# An antibody Fv against the phosphatase MKP1

The surface this antibody covers on MKP1, a protein tyrosine phosphatase from Arabidopsis thaliana, is largely polar, made of helices bearing charged side chains, short stretches of strand and the loops between them. All structures and binding effects here are computed estimates, and none has been tested by experiment.

Target sequence: ECSKVADHIYVGGDAVAKDKSILKNNGITHILNCVGFICPEYFKSDFCYRSLWLQDSPSEDITSILYDVFDYFEDVREQSGRIFVHCCQGVSRSTSLVIAYLMWREGQSFDDAFQYVKSARGIADPNMGFACQLLQCQKRVHA

Starting antibody: VH: EVQLVESGGGLVQPGRSLRLSCTASGFTFSRAWMDWVRQAPGKGLEWVAEIRSSKESYATYYAESVKGRFTISRDDSKSIVYLQMNSLRTEDTALYYCARYFYNEWYMDVWGKGTTVTVSS VL: DIQMTQSPSSVSASVGDRVTITCRASQSVSSYLNWYQQKPGKAPKLLIYYASNLQSGVPSRFSGSGSGTDFTLTISSLQPEDFASYFCQQGYSTPLTFGGGTKVEME

Computed backbone of the complex, before any changes:
Amino acid sequence: ECSKVADHIYVGGDAVAKDKSILKNNGITHILNCVGFICPEYFKSDFCYRSLWLQDSPSEDITSILYDVFDYFEDVREQSGRIFVHCCQGVSRSTSLVIAYLMWREGQSFDDAFQYVKSARGIADPNMGFACQLLQCQKRVHA
Amino acid sequence: EVQLVESGGGLVQPGRSLRLSCTASGFTFSRAWMDWVRQAPGKGLEWVAEIRSSKESYATYYAESVKGRFTISRDDSKSIVYLQMNSLRTEDTALYYCARYFYNEWYMDVWGKGTTVTVSS
Amino acid sequence: DIQMTQSPSSVSASVGDRVTITCRASQSVSSYLNWYQQKPGKAPKLLIYYASNLQSGVPSRFSGSGSGTDFTLTISSLQPEDFASYFCQQGYSTPLTFGGGTKVEME
């Protein structure tokens, strides 16, 4: 399922990532592939891709890439584009990046951003390591 | 004003090469995606090639009819996009347009007036 | 590749006439259908995008409609500057493809 989790941000899994009609029907222009080592860029000439190499592991460091991801989300928003962010299931990796963005962009606490994303995508469930990392960086992204 | 000016067209024999240039002005060229579209005499428009910006690592895409023979490239410091056409065939005869691609809505919003390529023995 | 079939190939009309041009895609393109105007010796100019949205500066006598496979461009009251060729283009899937064009000529 393709979930709209912010004004210009959509989240889903690999099943959506490989379905051009779903992506086009949602007006997707950009794709952030969180799992470049597993999922290919299925429609390279139709969309603008950026790939990351994130494991769904509590030990995976997502904080080091957050400002690059925020810059990309902002670039898409400024161009009036729509970005689809995906991992395998659209549960942990992709949703964690969107939660972090809402914390930074809207000044939301981790809990408020998580609840906002979860209300739009009920299966959203960052792994414990990602959740801890976002809680720990909350003060920094709110600076 | 936003402007695209193509050059480099001419008469060439089959099997030969030609390089087209498109000079852009009036917009931030380095962030734009640029395309070549051609129009054979009395025929419709055919998309030829596309090159994206540095944010997309200058990714290139080609129509099957030209893949392996044509190469699109760009020089952001000069605001120029190029089309290197090798192993030309008579069916490549056309008016070649440079266009700015608006990828958010999938259309070409700015076109040049074109440069003519004639491939004939 | 998505084939775009445009009809008629030409139409003779007088100033003030209503002109209708159709475009058919070989498979659904949703609403990702654009229309261009091309006058002799000039570059194409975007008129309509996403099936029905007028580009800035395009007169309201131009309108577009349709979705899926069947699309229509209408000029409600033809003006002297509207004698030109018109092309549709699908933006749904690469490679982007164009219709064969319709020439609107003075009767």

Numbering runs sequentially along each chain and follows no antibody convention. Each variant is built on the best design so far, called the template, and compared with it.

## The light-chain loops

What happens with light-chain Y32D, G91Q and T94H? Tyr32 and the backbone of Gly91 hydrogen-bond to target Lys24, while Thr94 bonds to target Ser45 and Asp46.

Result: Predicted affinity falls sharply. No reliable binding arrangement emerges, so new contacts cannot be read. Losing the tyrosine ring, crowding the glycine site or disturbing the threonine's bonds could each contribute.

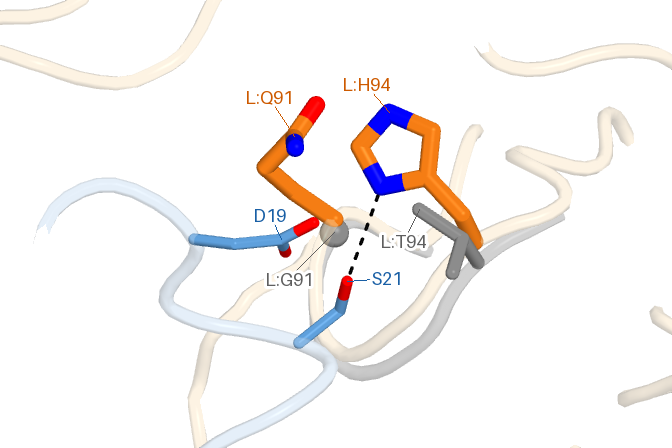
Light-chain T94H and G91Q near target Asp19 and Ser21, with the old binder laid onto the new pose, old side chains gray, new ones orange and target residues blue. Only one of the repeated predictions is pictured each time, with dashes for its possible hydrogen bonds; the text follows the consensus of the predictions, so the two can differ.

## The heavy-chain loops and their neighbors

How do amide side chains fare in heavy-chain K55Q, Y103N and W106N with light-chain Y92Q? Lys55 forms a salt bridge with target Asp75. Tyr103 meets target His30 and Gln79, Trp106 covers target Lys24, Ile28 and Thr29, and Tyr92 also rests on that lysine.

Result: There is a large fall in predicted affinity, and the antibody's placement becomes uncertain. Small amides probably cannot supply the broad packing of aromatic rings, though the lost charge may matter too.

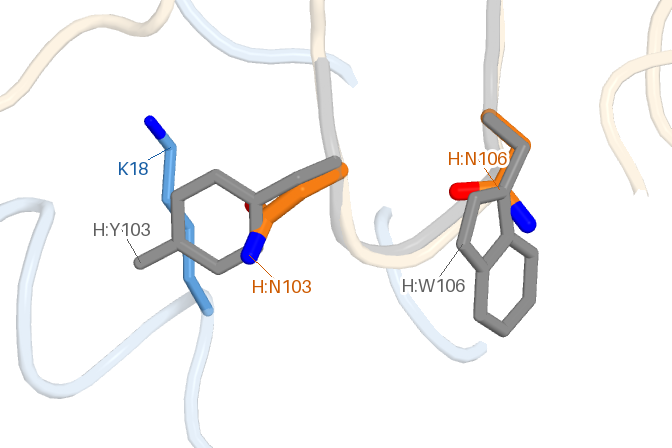
Heavy-chain W106N and Y103N near target Lys18, with the old binder laid onto the new pose.

What about heavy-chain A32S, S53N, E56D and Y101L with light-chain Y50R? Of the old residues, only Glu56 touches the target steadily, at Cys48.

Result: Predicted affinity rises, and all five replacements enter the template. Asp56 still lies against target Cys48, and Arg50 grazes target Lys24. Heavy-chain Trp106 trades target Lys24 and Thr29 for Asp46, while light-chain Tyr92 gains target Lys20. The benefit may come from this resettling, but no single replacement can claim it.

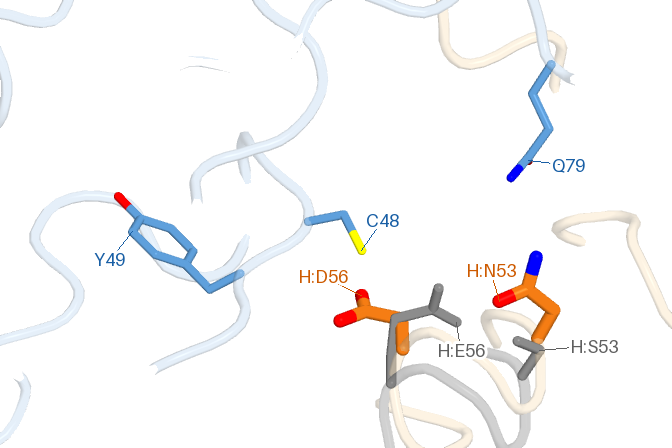
Heavy-chain E56D and S53N with target Cys48, Tyr49 and Gln79.

What follows from heavy-chain S54K, D56E and A59Y, all in CDR-H2? Asp56 sits against target Cys48, whereas Ser54 and Ala59 have no lasting contact.

Result: This variant becomes the template, as predicted affinity rises. Tyr59 packs against target Lys44 and hydrogen-bonds to it, Glu56 keeps target Cys48, and Lys54 finds no partner. Heavy-chain Tyr103 shifts from target Thr29 to Cys48, and light-chain Gly91 loses its bond to target Lys24. Tyrosine suits lysine, offering a ring for its carbon chain and a hydroxyl for bonding, so Tyr59 is a plausible contributor, though it is not tested alone.

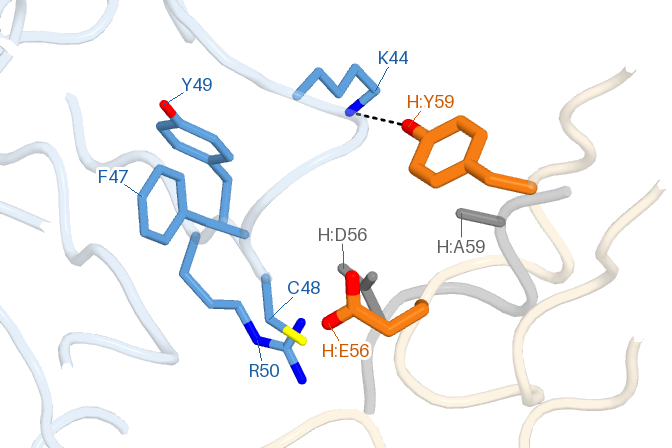
Heavy-chain D56E and A59Y with target Lys44, Phe47, Cys48, Tyr49 and Arg50.

What do heavy-chain R52Y, E56V and N104Y do? Arg52 hydrogen-bonds to the target backbone at Lys44, Ser45 and Phe47, and Glu56 touches target Cys48. Asn104 rests on target Thr29 and bonds to the backbone of Gln79 and Ser80.

Result: Predicted affinity falls steeply, leaving no dependable model of the complex. Arginine can donate hydrogen bonds to several backbone carbonyls at once, which tyrosine cannot. That is a likely cause, although the other replacements may share the blame.

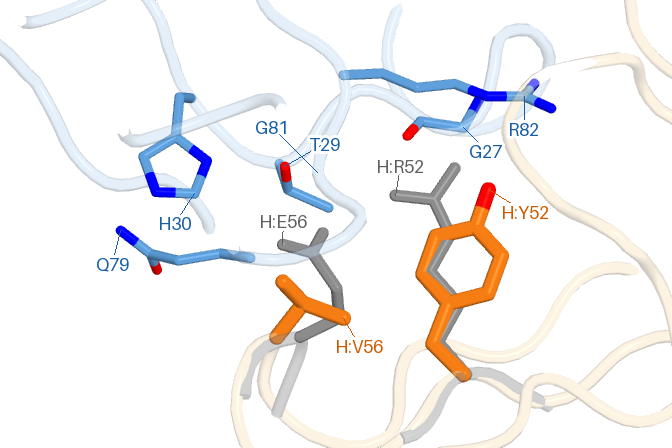
Heavy-chain R52Y and E56V near target Thr29, His30 and Gln79, with the old binder laid onto the new pose.

And heavy-chain R52A, E56Y, Y59D and Y103T? Arg52 holds the same target backbone, Glu56 meets target Cys48, Tyr59 engages target Lys44, and Tyr103 touches target His30, Cys48 and Gln79.

Result: The fall in predicted affinity is again large, and the binding geometry is unresolved. Stripping away the arginine's bonds and the rings at 59 and 103 probably removes too much support.

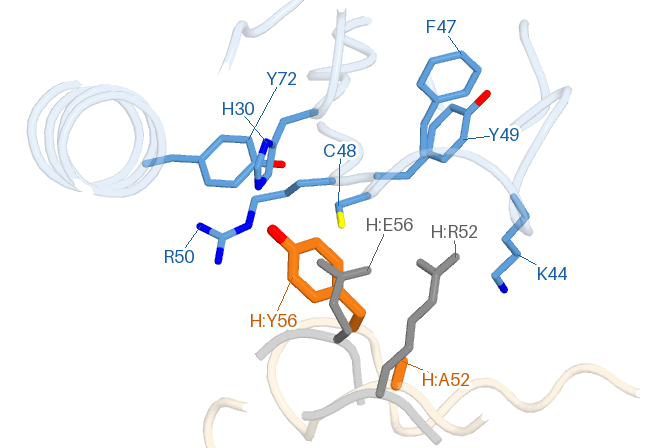
Heavy-chain E56Y and R52A with target residues including Lys44, Phe47 and Cys48.

## The rim of the interface

What comes of heavy-chain R31G and L101M with light-chain R50Y? None of the old residues has a steady target partner in this template, although Arg31 pairs with target Asp75 in the starting design.

Result: Predicted affinity falls. The new residues make no steady contact either, and heavy-chain Tyr59 loses its hydrogen bond to target Lys44. An indirect effect on loop shape is possible.

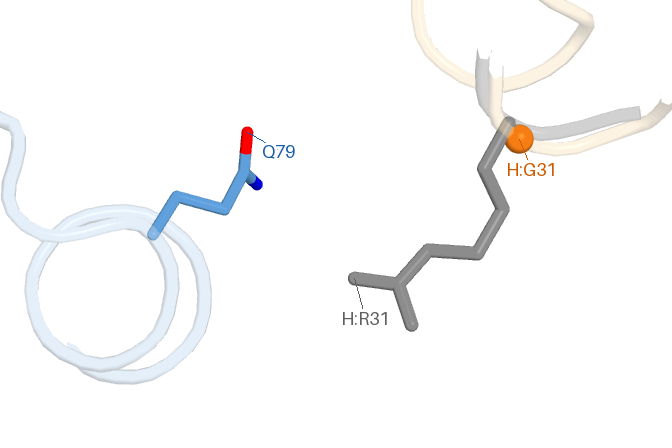
Heavy-chain R31G with target Gln79.

What if heavy-chain R31G comes with heavy-chain N104H and light-chain R50W? Only Asn104 engages the target, at Thr29, Gln79 and Ser80.

Result: Predicted affinity holds about level, and the template stays. His104 lies against target Thr29 and Ser80, keeping the backbone bond to Gln79 but not to Ser80. Trp50 brushes target Lys24. Heavy-chain Tyr103 regains target Thr29, while heavy-chain Arg52 loses its bond to target Lys44, so gains and losses may cancel.

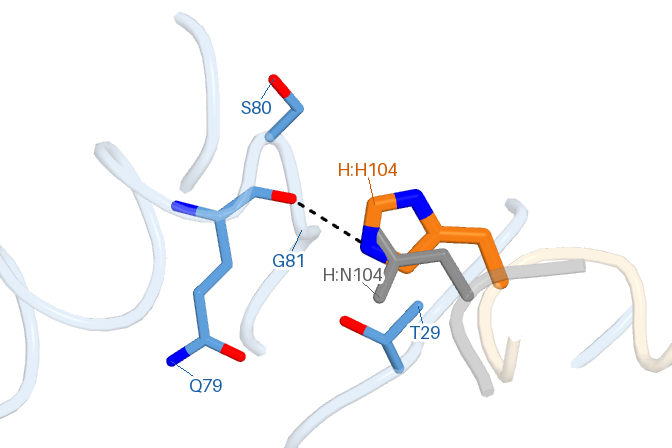
Heavy-chain N104H with target Thr29, Gln79, Ser80 and Gly81.

How do heavy-chain R31G, S57Y and N104H fare with light-chain R50D? Again, Asn104 is the only old residue in steady contact.

Result: Predicted affinity rises slightly, and all four replacements are carried forward. Tyr57 hydrogen-bonds to target Arg50, heavy-chain His104 and Tyr103 behave as in the previous variant, and Gly31 and Asp50 have no steady partner. Tyrosine's longer reach may explain the gain, but light-chain position 50 also differs between the two variants.

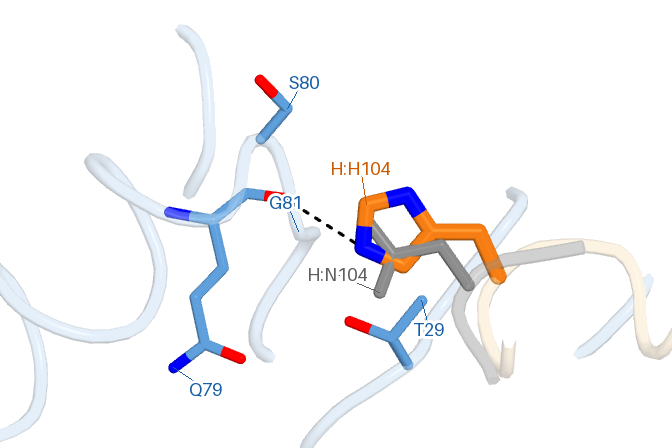
Heavy-chain N104H beside target Thr29, Gln79, Ser80 and Gly81.

What is the effect of light-chain S31Y and D50Y, where neither old residue holds the target?

Result: Predicted affinity is essentially unchanged, and neither replacement is kept. Neither tyrosine settles against MKP1, which suggests that a ring adds little without a surface in reach.

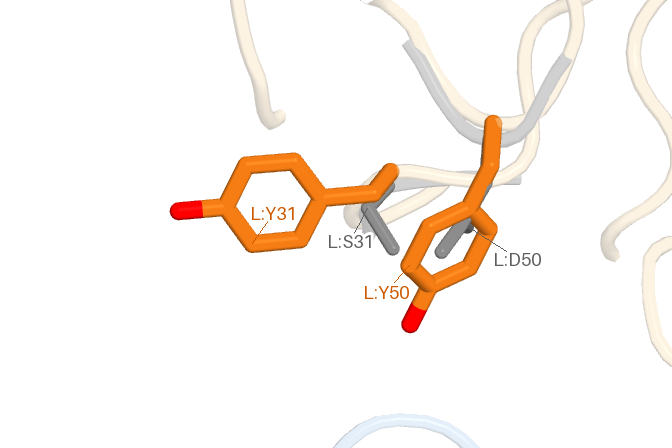
Light-chain S31Y and D50Y, with no target residue close enough to draw.

What if light-chain D50Y is paired with light-chain L96F? Like Asp50, Leu96 has no regular contact with the target.

Result: This time predicted affinity falls. Neither new residue engages MKP1, so contacts do not explain it. Since D50Y is tolerated alongside S31Y, suspicion rests on Phe96, whose bulk may disturb packing within the antibody.

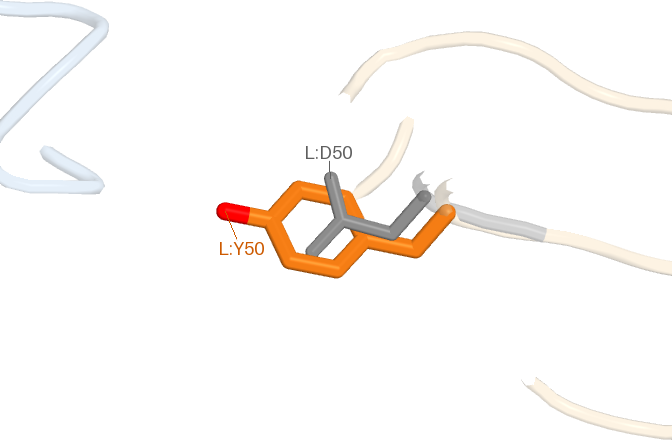
Light-chain D50Y, with no target residue within drawing range.

And heavy-chain F102H with light-chain D50Y? Phe102 lies in CDR-H3 and, like Asp50, lacks a steady target partner.

Result: The pair lowers predicted affinity. Neither new residue gains a contact, but heavy-chain Tyr103 slips off target Thr29, and heavy-chain Tyr61 takes over from Tyr59 in packing against target Lys44. Phe102 may help position the residues that do touch.

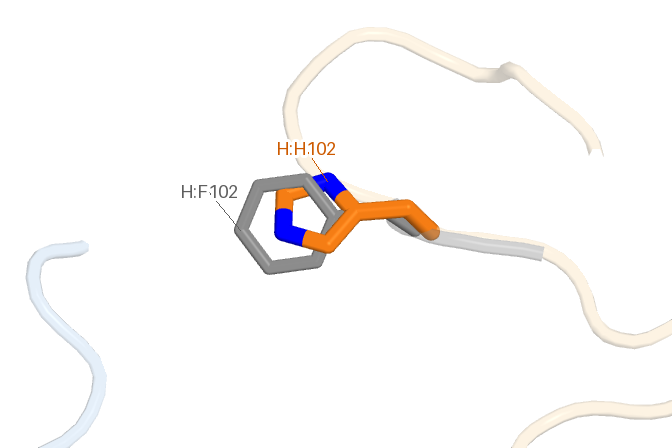
Heavy-chain F102H, with no target residue near enough to show.

## Around target Asp46

What happens with heavy-chain R52Q, E56I and W106R? Arg52 bonds to the target backbone at Lys44, Ser45 and Phe47, Glu56 touches target Cys48, and Trp106 lies against target Asp46.

Result: Predicted affinity falls a long way, and no trustworthy docking remains. An arginine near an aspartate looks attractive, but any such pairing apparently cannot make up for what these replacements remove.

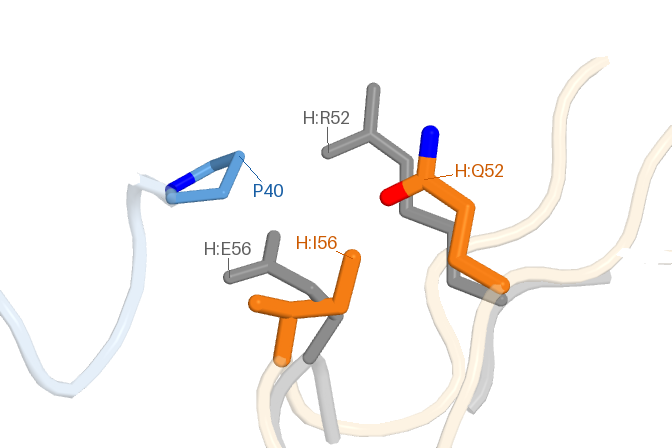
Heavy-chain R52Q and E56I near target Pro40, with the old binder laid onto the new pose.

What do light-chain D50Y and T94W bring? Asp50 has no steady contact, while Thr94 hydrogen-bonds to target Asp46 through both side chain and backbone.

Result: Predicted affinity falls heavily. Trp94 leans on target Ser45 and keeps the backbone bond to Asp46, but the side-chain bond is gone. Heavy-chain Arg52 loses its bond to target Lys44, and heavy-chain Tyr59 its packing there. T94W is the likelier cause, as it puts a bulky ring where a small hydroxyl meets a carboxylate.

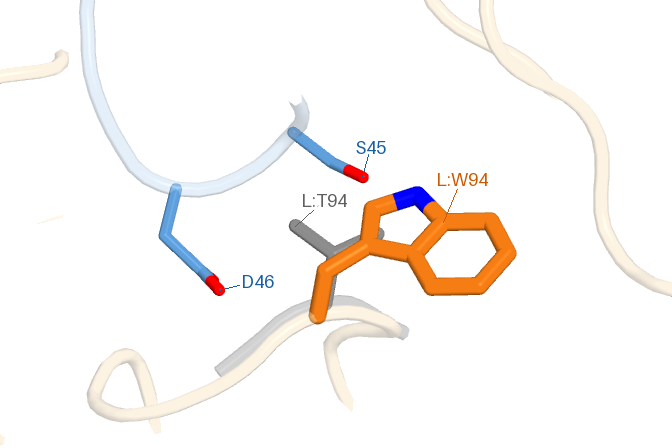
Light-chain T94W with target Ser45 and Asp46.

## The whole interface

The best design is the template formed by adding heavy-chain R31G, S57Y and N104H and light-chain R50D. It also carries heavy-chain A32S, S53N, S54K, A59Y and Y101L, and its predicted affinity is far above the starting design's, with a confidently modeled interface.

Final antibody: VH: EVQLVESGGGLVQPGRSLRLSCTASGFTFSGSWMDWVRQAPGKGLEWVAEIRNKKEYYYTYYAESVKGRFTISRDDSKSIVYLQMNSLRTEDTALYYCARLFYHEWYMDVWGKGTTVTVSS VL: DIQMTQSPSSVSASVGDRVTITCRASQSVSSYLNWYQQKPGKAPKLLIYDASNLQSGVPSRFSGSGSGTDFTLTISSLQPEDFASYFCQQGYSTPLTFGGGTKVEME

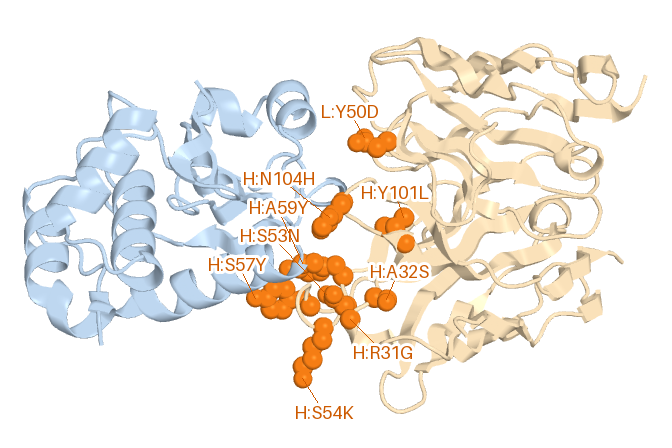
The final complex, with the target pale blue, the binder pale orange and side chains that differ from the start as orange spheres.

In the heavy chain, the predictions favor arginine at 52 to bond with the target backbone, lysine at 55 opposite target Asp75, and Trp33 and Glu56 against target Cys48. They favor tyrosines at 57 and 59 to reach target Arg50 and Lys44, and large rings at 103 and 106 over target His30 and Asp46. Position 104 appears to accept asparagine or histidine.

In the light chain, they favor tyrosines at 32 and 92 along target Lys24, and small hydroxyl side chains at 93 and 94 for target Lys20 and Asp46.

Because replacements come in groups, these roles are inferences. The predictions argue against replacing heavy-chain Arg52, exchanging contacting rings for small polar groups, or enlarging light-chain Thr94. They also suggest care with heavy-chain Phe102 and light-chain Leu96, which may shape the interface without touching the target.